Replacing residues in a nanobody against a RidA family protein

The nanobody covers a helical face of its target, a RidA family protein, along with the loops around it. This surface mixes small and aromatic hydrophobic side chains with charged ones. All structures here are modelled, and every effect on binding is a computed prediction rather than a measurement.

Target sequence: MKALAPQSIAAPFGHYSHGIAAGPVVVTSGQLALCPDGSIPEGVEAQADFVFAALRAILAEDGLDFSDVLRFSSFVTRREDMKGYMAARDRACAGLAVKPASTLMIVSGFTRPEFLVEIEALALRRG

Starting nanobody: QVQLVESGGGLVQPGRSLRLSCAASGYDIKYQMMAWYRQAPGKQRELVASILSERVIYYADSVKGRFTISRDNGKNTVYLQMNSLKPEDTAVYYCNVVGFRYWGQGTQVTVSS

A model of the two together, with the target as the first chain:
């Protein structure tokens, strides 16, 4: 197994990896919009854009991009934030010939109240 | 179709400065983490700097304090200000969205006495 640790995003908060590659399978931890300086972008859409950028950086450590993603699992804390999340998701996926499978749930919260969205990816190296 | 065009490279003496530009078309870079990479002959392409916002910026240790990445979203353009250039900075410089597989032609920077 290989841990994926892109330099362009903040280090993991604790004893876990941002991503794991094992054979053809690559998975990411759920990403939150935590900037390297400790700040958090305001609003669900800005946070989701940040998180999708972080997911790209993680997958790129193993040479993958969003065309290799099978599923994004996404979690927001408020129903009114679904639209902002979907705008960011649609931009992130707009150029893909095959869009990933998608789960979106409303959850009660994350590790800090400022986090409005968390997204994880399951990817498969195909060739 | 996404295009990224790098410019501003050249031959300079050590200690001098250059400013690289990366103009993007066919894709709005406003929401993306943009990065500069470089590749010296016979070496792998390496990340030099990345920017998502003015508060979210990364620099490789070898360039920290000498290079500054910035962006102008209105012009869909990313910049790299390179000060105090060293021979070790000699490479073809590329810009890209972090995680994208498409690469432009790059712009050559040569630092020699």
């Amino acid at each position: 197994m290989k841990a994926l640790a892109p330099q362009s995003i903040a280090a993991p908060f604790g004893h876990y990896s941002h991503g794991i590659a094992a054979g053809p399978v690559v998975v990411t931890s759920g990403q939150l919009a935590l900037c390297p300086d400790g700040s958090i972008p305001e609003g669900v859409e800005a946070q989701a854009d940040f998180v999708f950028a972080a997911l790209r950086a993680i997958l790129a450590e193993d040479g993958l991009d969003f065309s290799d993603v099978l599923r994004f699992s996404s979690f927001v804390t408020r129903r009114e934030d679904m639209k902002g999340y979907m705008a960011a998701r649609d931009r992130a996926c707009a150029g893909l010939a095959v869009k990933p499978a998608s789960t979106l749930m409303i959850v009660s919260g994350f590790t800090r109240p400022e986090f409005l969205v968390e997204i994880e990816a399951l990817a498969l190296r195909r060739g | 179709q996404v295009q990224l065009v790098e410019s501003g490279g050249g031959l300079v003496q050590p200690g001098r400065s250059l400013r690289l530009s990366c103009a993007a078309s066919g894709y709005d870079i406003k929401y993306q983490m943009m990065a500069w990479y470089r590749q010296a002959p016979g070496k792998q392409r390496e990340l030099v700097a990345s920017i998502l916002s003015e508060r979210v910026i990364y620099y490789a240790d070898s360039v920290k304090g000498r290079f500054t990445i910035s962006r102008d979203n209105g012009k869909n353009t990313v910049y790299l200000q390179m000060n105090s250039l060293k021979p070790e900075d000699t490479a073809v410089y590329y810009c890209n969205v972090v995680g994208f597989r498409y690469w432009g032609q790059g712009t050559q920077v040569t630092v020699s006495s």

Residues are numbered sequentially along each chain, with no antibody numbering scheme. The binder's CDR1 lies near target D49 and R91, CDR2 reaches F50 and the loops holding Q7 and C35, and CDR3 runs from R56 toward D65 and D68. Each mutant is made from the current lead, the best design so far, and compared with it.

Mutant 1 combines Y31W in CDR1 and G99W in CDR3. Binder Y31 rests against target D49 and R91, while G99 only grazes target R56, A60, L64 and D65. The predicted outcome is a loss of affinity, and the starting design stays. The mutant cannot be placed reliably on the target. A tryptophan may be too bulky for either site, but the two effects cannot be separated.

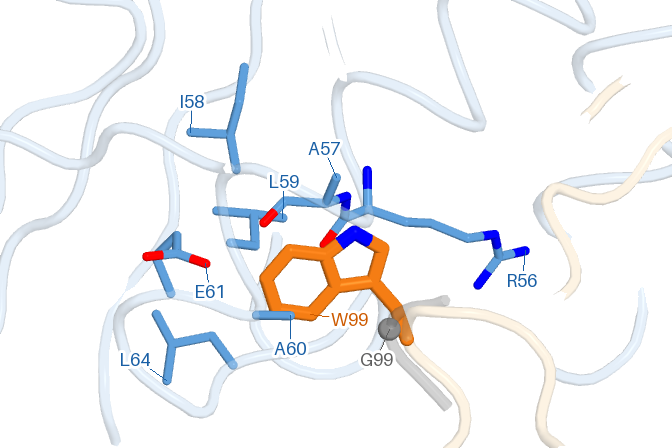
G99W overlaid on the earlier pose near target R56, A60 and L64, with the old side chain gray, the new one orange and target residues blue. Each close-up shows one of several predicted models, with close polar atoms joined by dashes; the text goes by what most predictions agree on, which may be fewer bonds.

Mutant 2 carries L52Y in CDR2, where the leucine leans on target F50. In its presence, modelled binding appears greatly enhanced, and this becomes the current lead. The tyrosine keeps the F50 contact, extends to A53 and hydrogen-bonds to the F50 backbone. A broad ring with a polar tip probably suits this helix because it can both cover hydrophobic side chains and engage the main chain.

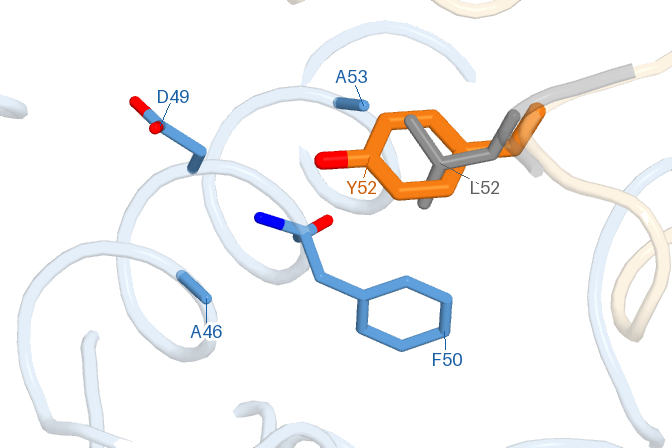
L52Y with target A46, D49, F50 and A53.

Mutant 3 pairs Y31I with F100Y in CDR3. Binder Y31 touches target D49 and R91, and F100 lies against target R56. Judged against the current lead, its predicted hold is looser, so both replacements are dropped. Isoleucine reaches D49 but not R91, Y100 hardly meets R56, and binder Q32 loses a hydrogen bond to that same arginine. Any of these losses could contribute.

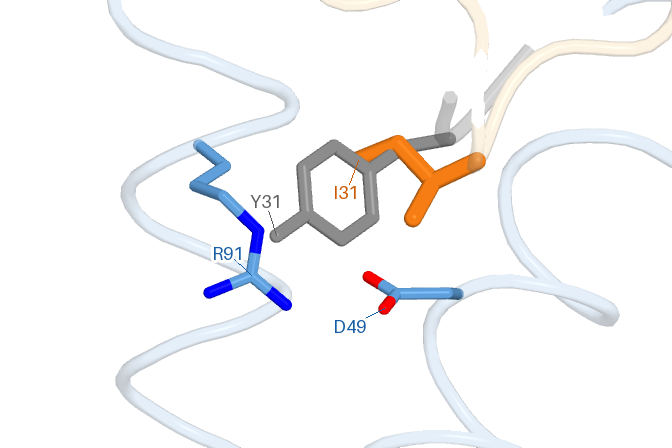
Y31I with target D49 and R91.

Mutant 4 makes the CDR2 replacement R55N. The arginine forms a salt bridge with target D37 and lies against S39. The computed result for target engagement is a large loss, and arginine stays. Asparagine only brushes D37, which suggests that it is too short to keep a useful grip on this loop.

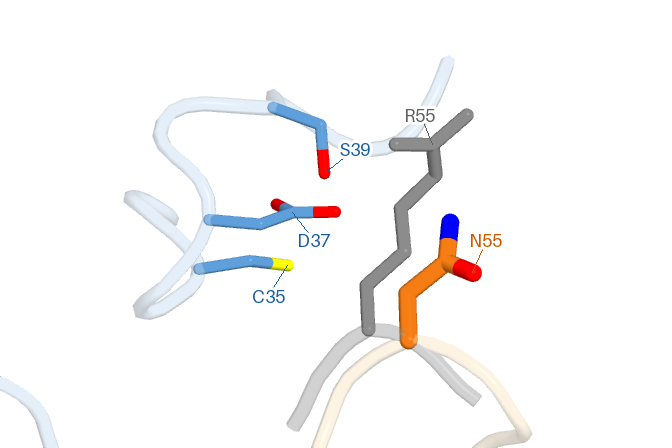
R55N with target C35, D37 and S39.

Mutant 5 tests Y31L alone, at the tyrosine lying against target D49 and R91. The prediction is a large loss of affinity, and the replacement is discarded. No dependable binding mode emerges. Leucine is shorter and has no polar group, so it may be a poorer neighbour for these charged residues than tyrosine's flat ring and hydroxyl.

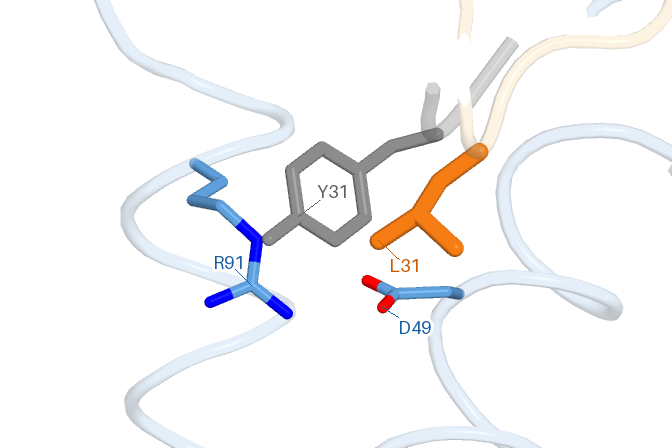
Y31L with target D49 and R91.

Mutant 6 introduces Y58R in CDR2, where the tyrosine both rests on target Q7 and hydrogen-bonds to it. With this replacement, modelled binding appears greatly diminished, so Y58 is kept. Arginine settles against target S8 and P36 instead. These contacts apparently cannot make up for the rigid ring's fit against Q7.

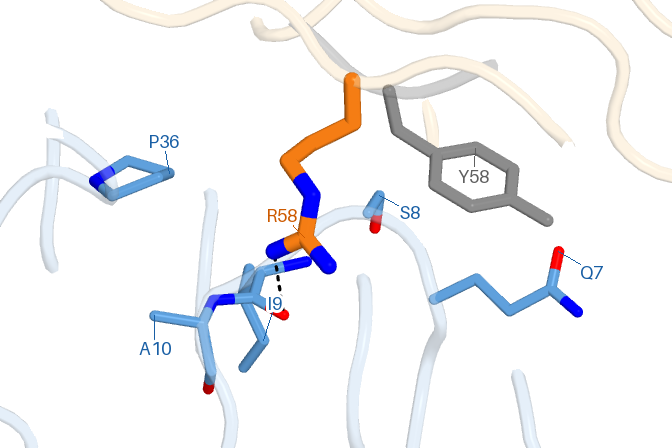
Y58R with target Q7, S8 and P36.

Mutant 7 carries Y52H. Binder Y52 covers target F50 and A53 and hydrogen-bonds to the F50 backbone. Against the current lead, the predicted hold is much looser, and tyrosine stays. Histidine still touches F50 but loses both A53 and the hydrogen bond. Being aromatic seems insufficient here without tyrosine's reach.

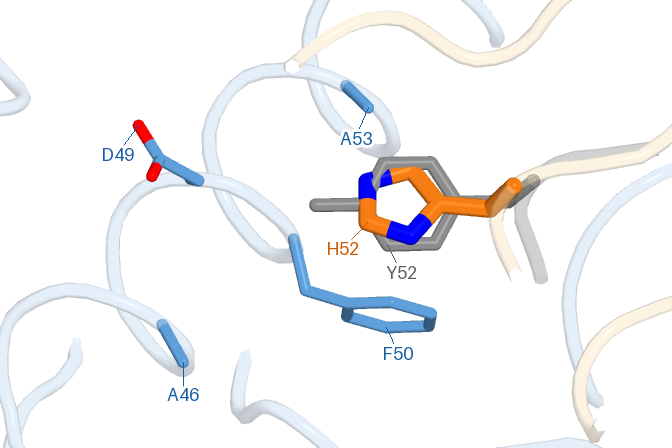
Y52H with target F50 and A53.

Mutant 8 makes R55H, replacing the arginine that pairs with target D37 and touches S39. The computed effect on engagement is an improvement, and this becomes the current lead. Histidine hydrogen-bonds to D37 and lies against both D37 and C35. A salt bridge thus appears dispensable if the loop is held another way, and the ring may supply contact surface that asparagine lacks.

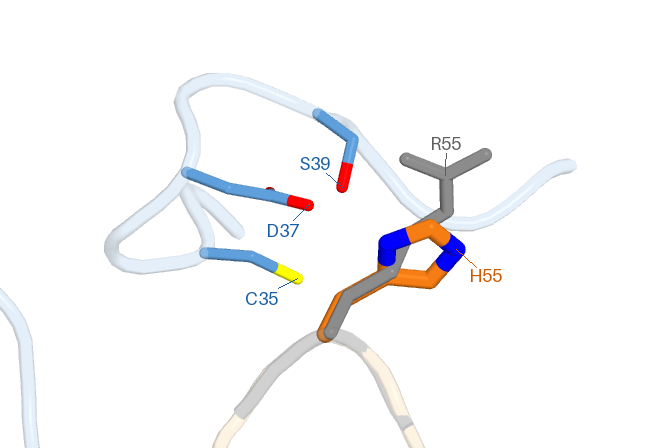
R55H with target C35, D37 and S39.

Mutant 9 tests S50V at a CDR2 serine that only skims target S8. The predicted outcome is a large loss of affinity, and serine is retained. Valine makes equally little contact, but its neighbours rearrange. Binder Y52 trades its hydrogen bond to the target F50 backbone for one to the S8 backbone and picks up P36. Binder M33 shifts from target S8 to A53, and Q32 loses its bond to target R56. The branched side chain probably disturbs how the surrounding residues sit.

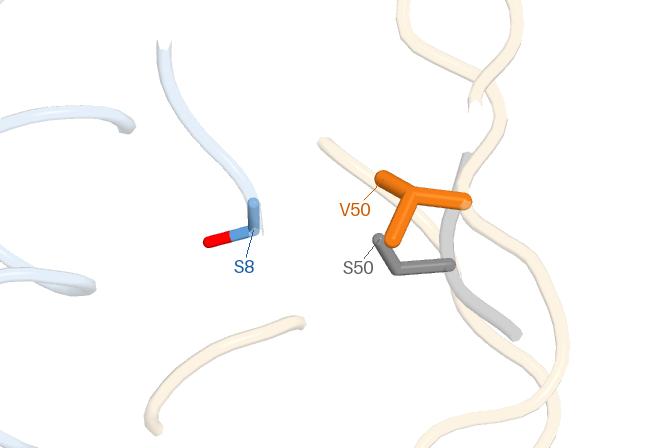
S50V with target S8.

Mutant 10 places Y52R where tyrosine spans target F50 and A53 and bonds to the helix backbone. In its presence, predicted binding appears sharply diminished, and Y52 remains. The model finds no convincing placement. Arginine has length and hydrogen-bond donors, but a flexible, charged chain is probably ill suited to this hydrophobic patch.

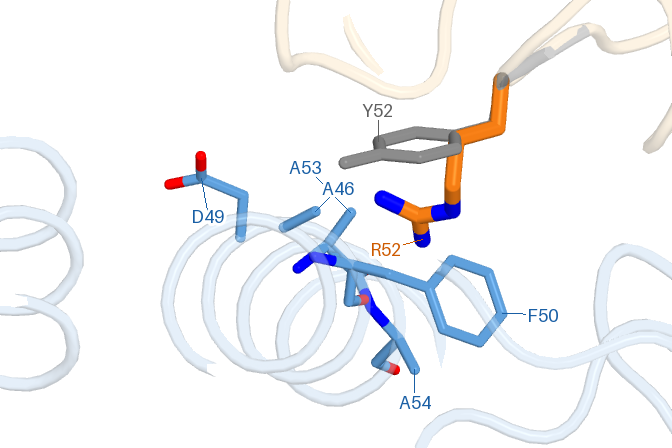
Y52R overlaid on the earlier pose near target D49, F50 and A53.

Mutant 11 combines Q32N in CDR1 with V56I in CDR2. Binder Q32 hydrogen-bonds to target R56, and binder V56 nestles against target C35, P36 and F50. Compared with the current lead, the modelled hold is far looser, and neither replacement is kept. Both new residues preserve the old contacts, yet binder H55 loses its hold on target C35 and D37. The larger isoleucine may displace its neighbour, although Q32N cannot be ruled out.

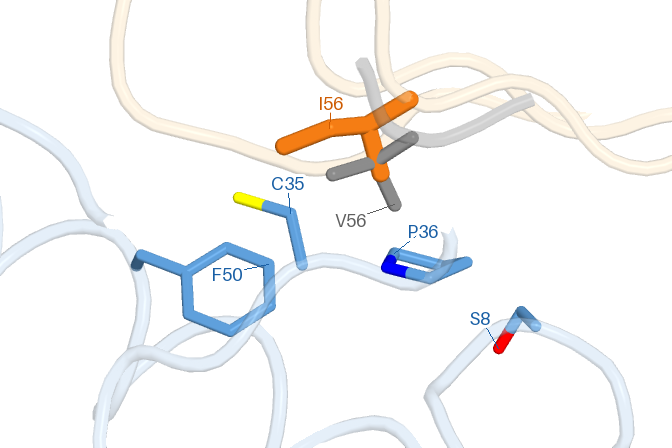
V56I with target C35, P36 and F50.

Mutant 12 joins V56R to R101L in CDR3. Binder V56 touches target C35, P36 and F50. Binder R101 lies along target D65, forms salt bridges with D65 and D68, and hydrogen-bonds to the G63 backbone. The computed result for engagement is a large loss, and the current lead stands. No reliable complex is obtained. Putting a long, charged residue on a hydrophobic patch and removing a charge from an acidic one are both plausible causes.

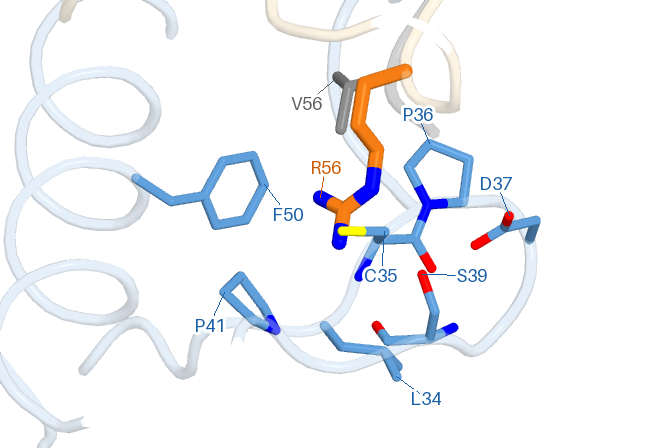
V56R overlaid on the earlier pose near target C35, P36 and F50.

Mutant 13 carries R101M alone, at the arginine that engages target G63, D65 and D68. A large loss of affinity is predicted, so arginine stays. Methionine merely rests on G63, without the salt bridges or the hydrogen bond, and binder H55 also loses target C35 and D37. A long side chain without positive charge seems unable to anchor this end of the interface.

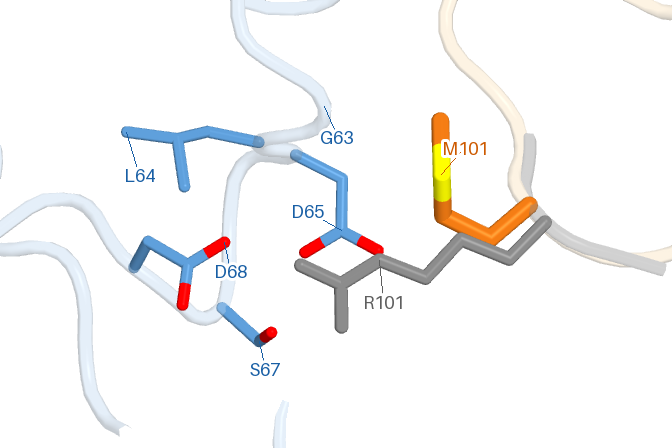
R101M with target G63, D65 and D68.

Mutant 14 pairs Y27E in CDR1 with V56T. Binder Y27 only grazes target R56, while binder V56 contacts target C35, P36 and F50. With both replacements, modelled binding appears enhanced, and this becomes the current lead. E27 has no persistent target contact. Threonine keeps P36 and F50 but gives up C35, and binder H55 gains a hydrogen bond to target S39. Threonine is close to valine in shape but more polar, and may let H55 sit better, though this mutant alone cannot assign the credit.

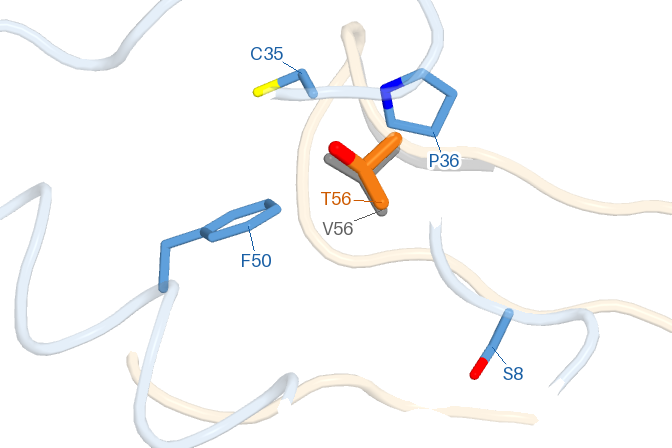
V56T with target C35, P36 and F50.

Mutant 15 applies E27Y, restoring the original residue where glutamate has no lasting contact with the target. Against the current lead, its predicted hold is neither clearly firmer nor looser, so E27 stays. The tyrosine again just brushes target R56. Since undoing Y27E makes little difference, the preceding gain most likely comes from V56T.

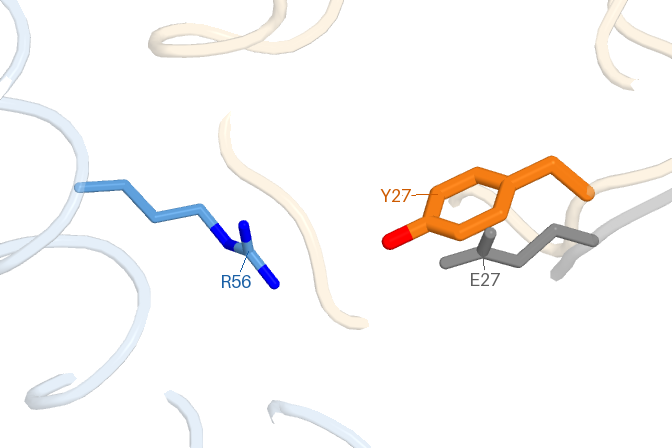
E27Y with target R56.

Mutant 16 makes Q32E, at the glutamine that hydrogen-bonds to target R56. The computed effect on engagement is essentially no change, and glutamine is retained. Glutamate forms a salt bridge with the same arginine. The cost of stripping water from a charged group may cancel the added attraction.

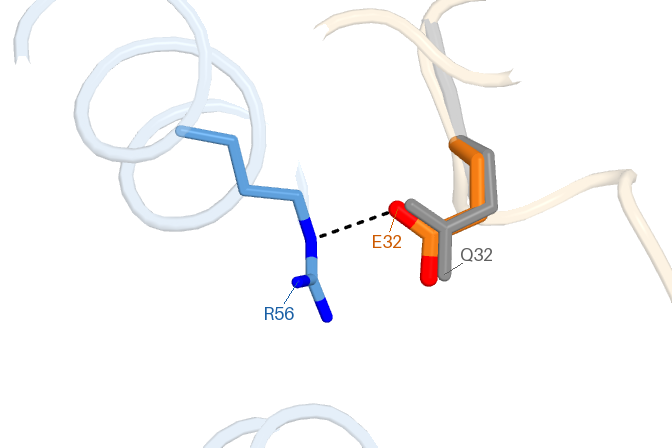
Q32E with target R56.

Mutant 17 tests Y52T, replacing the ring that covers target F50 and A53 and bonds to the F50 backbone. The predicted outcome is a large loss of affinity, and Y52 is kept. The binder has no trustworthy position on the target. Threonine offers a hydroxyl, but probably on a side chain too short to reach the backbone or cover the patch.

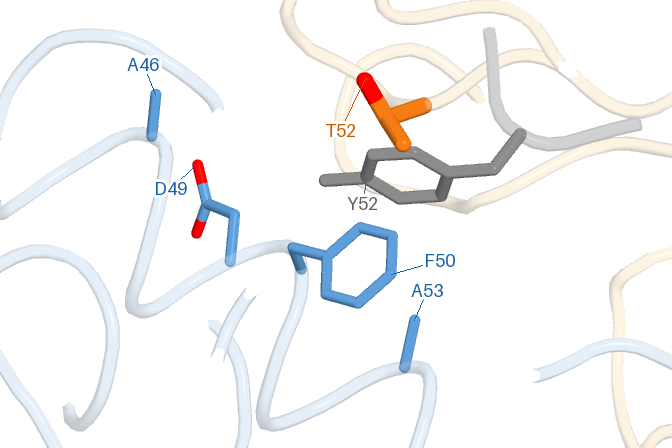
Y52T with target F50 and A53.

Mutant 18 introduces R101D, where arginine pairs with target D65 and D68 and bonds to the G63 backbone. In its presence, modelled binding appears greatly diminished, and the current lead is unchanged. The complex cannot be modelled with confidence. Aspartate would bring negative charge to an acidic patch, so repulsion likely compounds the loss of arginine's contacts.

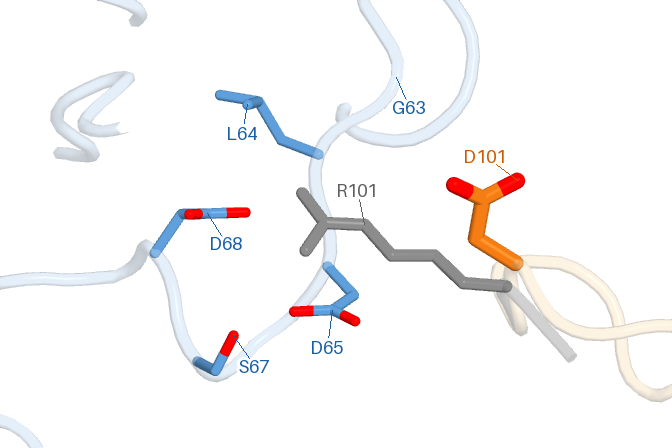
R101D overlaid on the earlier pose near target G63, D65 and D68.

The best design overall is mutant 14, which carries Y27E, L52Y, R55H and V56T. It is predicted to bind far better than the starting nanobody, and its interface is modelled with confidence.

Final nanobody: QVQLVESGGGLVQPGRSLRLSCAASGEDIKYQMMAWYRQAPGKQRELVASIYSEHTIYYADSVKGRFTISRDNGKNTVYLQMNSLKPEDTAVYYCNVVGFRYWGQGTQVTVSS

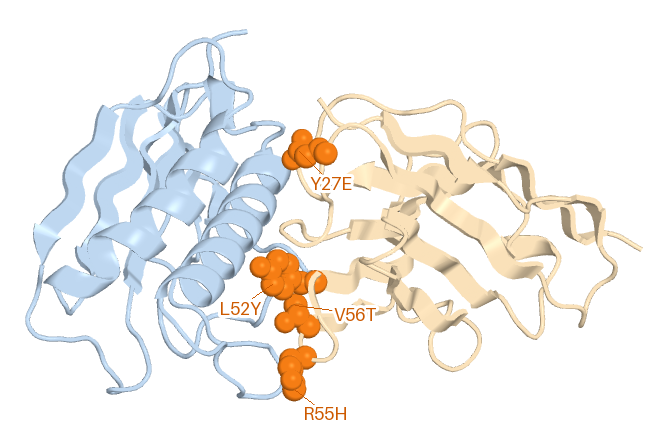
The final complex, with the target pale blue, the binder pale orange and side chains that differ from the start as orange spheres.

The predictions favor a CDR2 that fits closely over the target's helix and adjoining loops. Binder position 52 does best with tyrosine, covering target F50 and A53 while bonding to the backbone. Histidine at 55 holds the target loop through C35, D37 and S39, compact threonine at 56 rests on P36 and F50, and tyrosine at 58 engages Q7. Outside CDR2, they favor tyrosine at 31 against target D49 and R91, glutamine or glutamate at 32 for target R56, and arginine at 101 for the acidic D65 and D68. Binder M33 and V98 add packing on target S8 and A57, though neither is varied, and position 27 accepts tyrosine or glutamate.

The same predictions argue against exchanging the tyrosines at 31, 52 and 58 for the residues tried, placing asparagine at 55, or removing the positive charge at 101. They also caution against added bulk at binder position 50, where a residue that hardly touches the target can still unsettle its neighbours, and less certainly at 56 and 99, where larger residues are tested only alongside other replacements.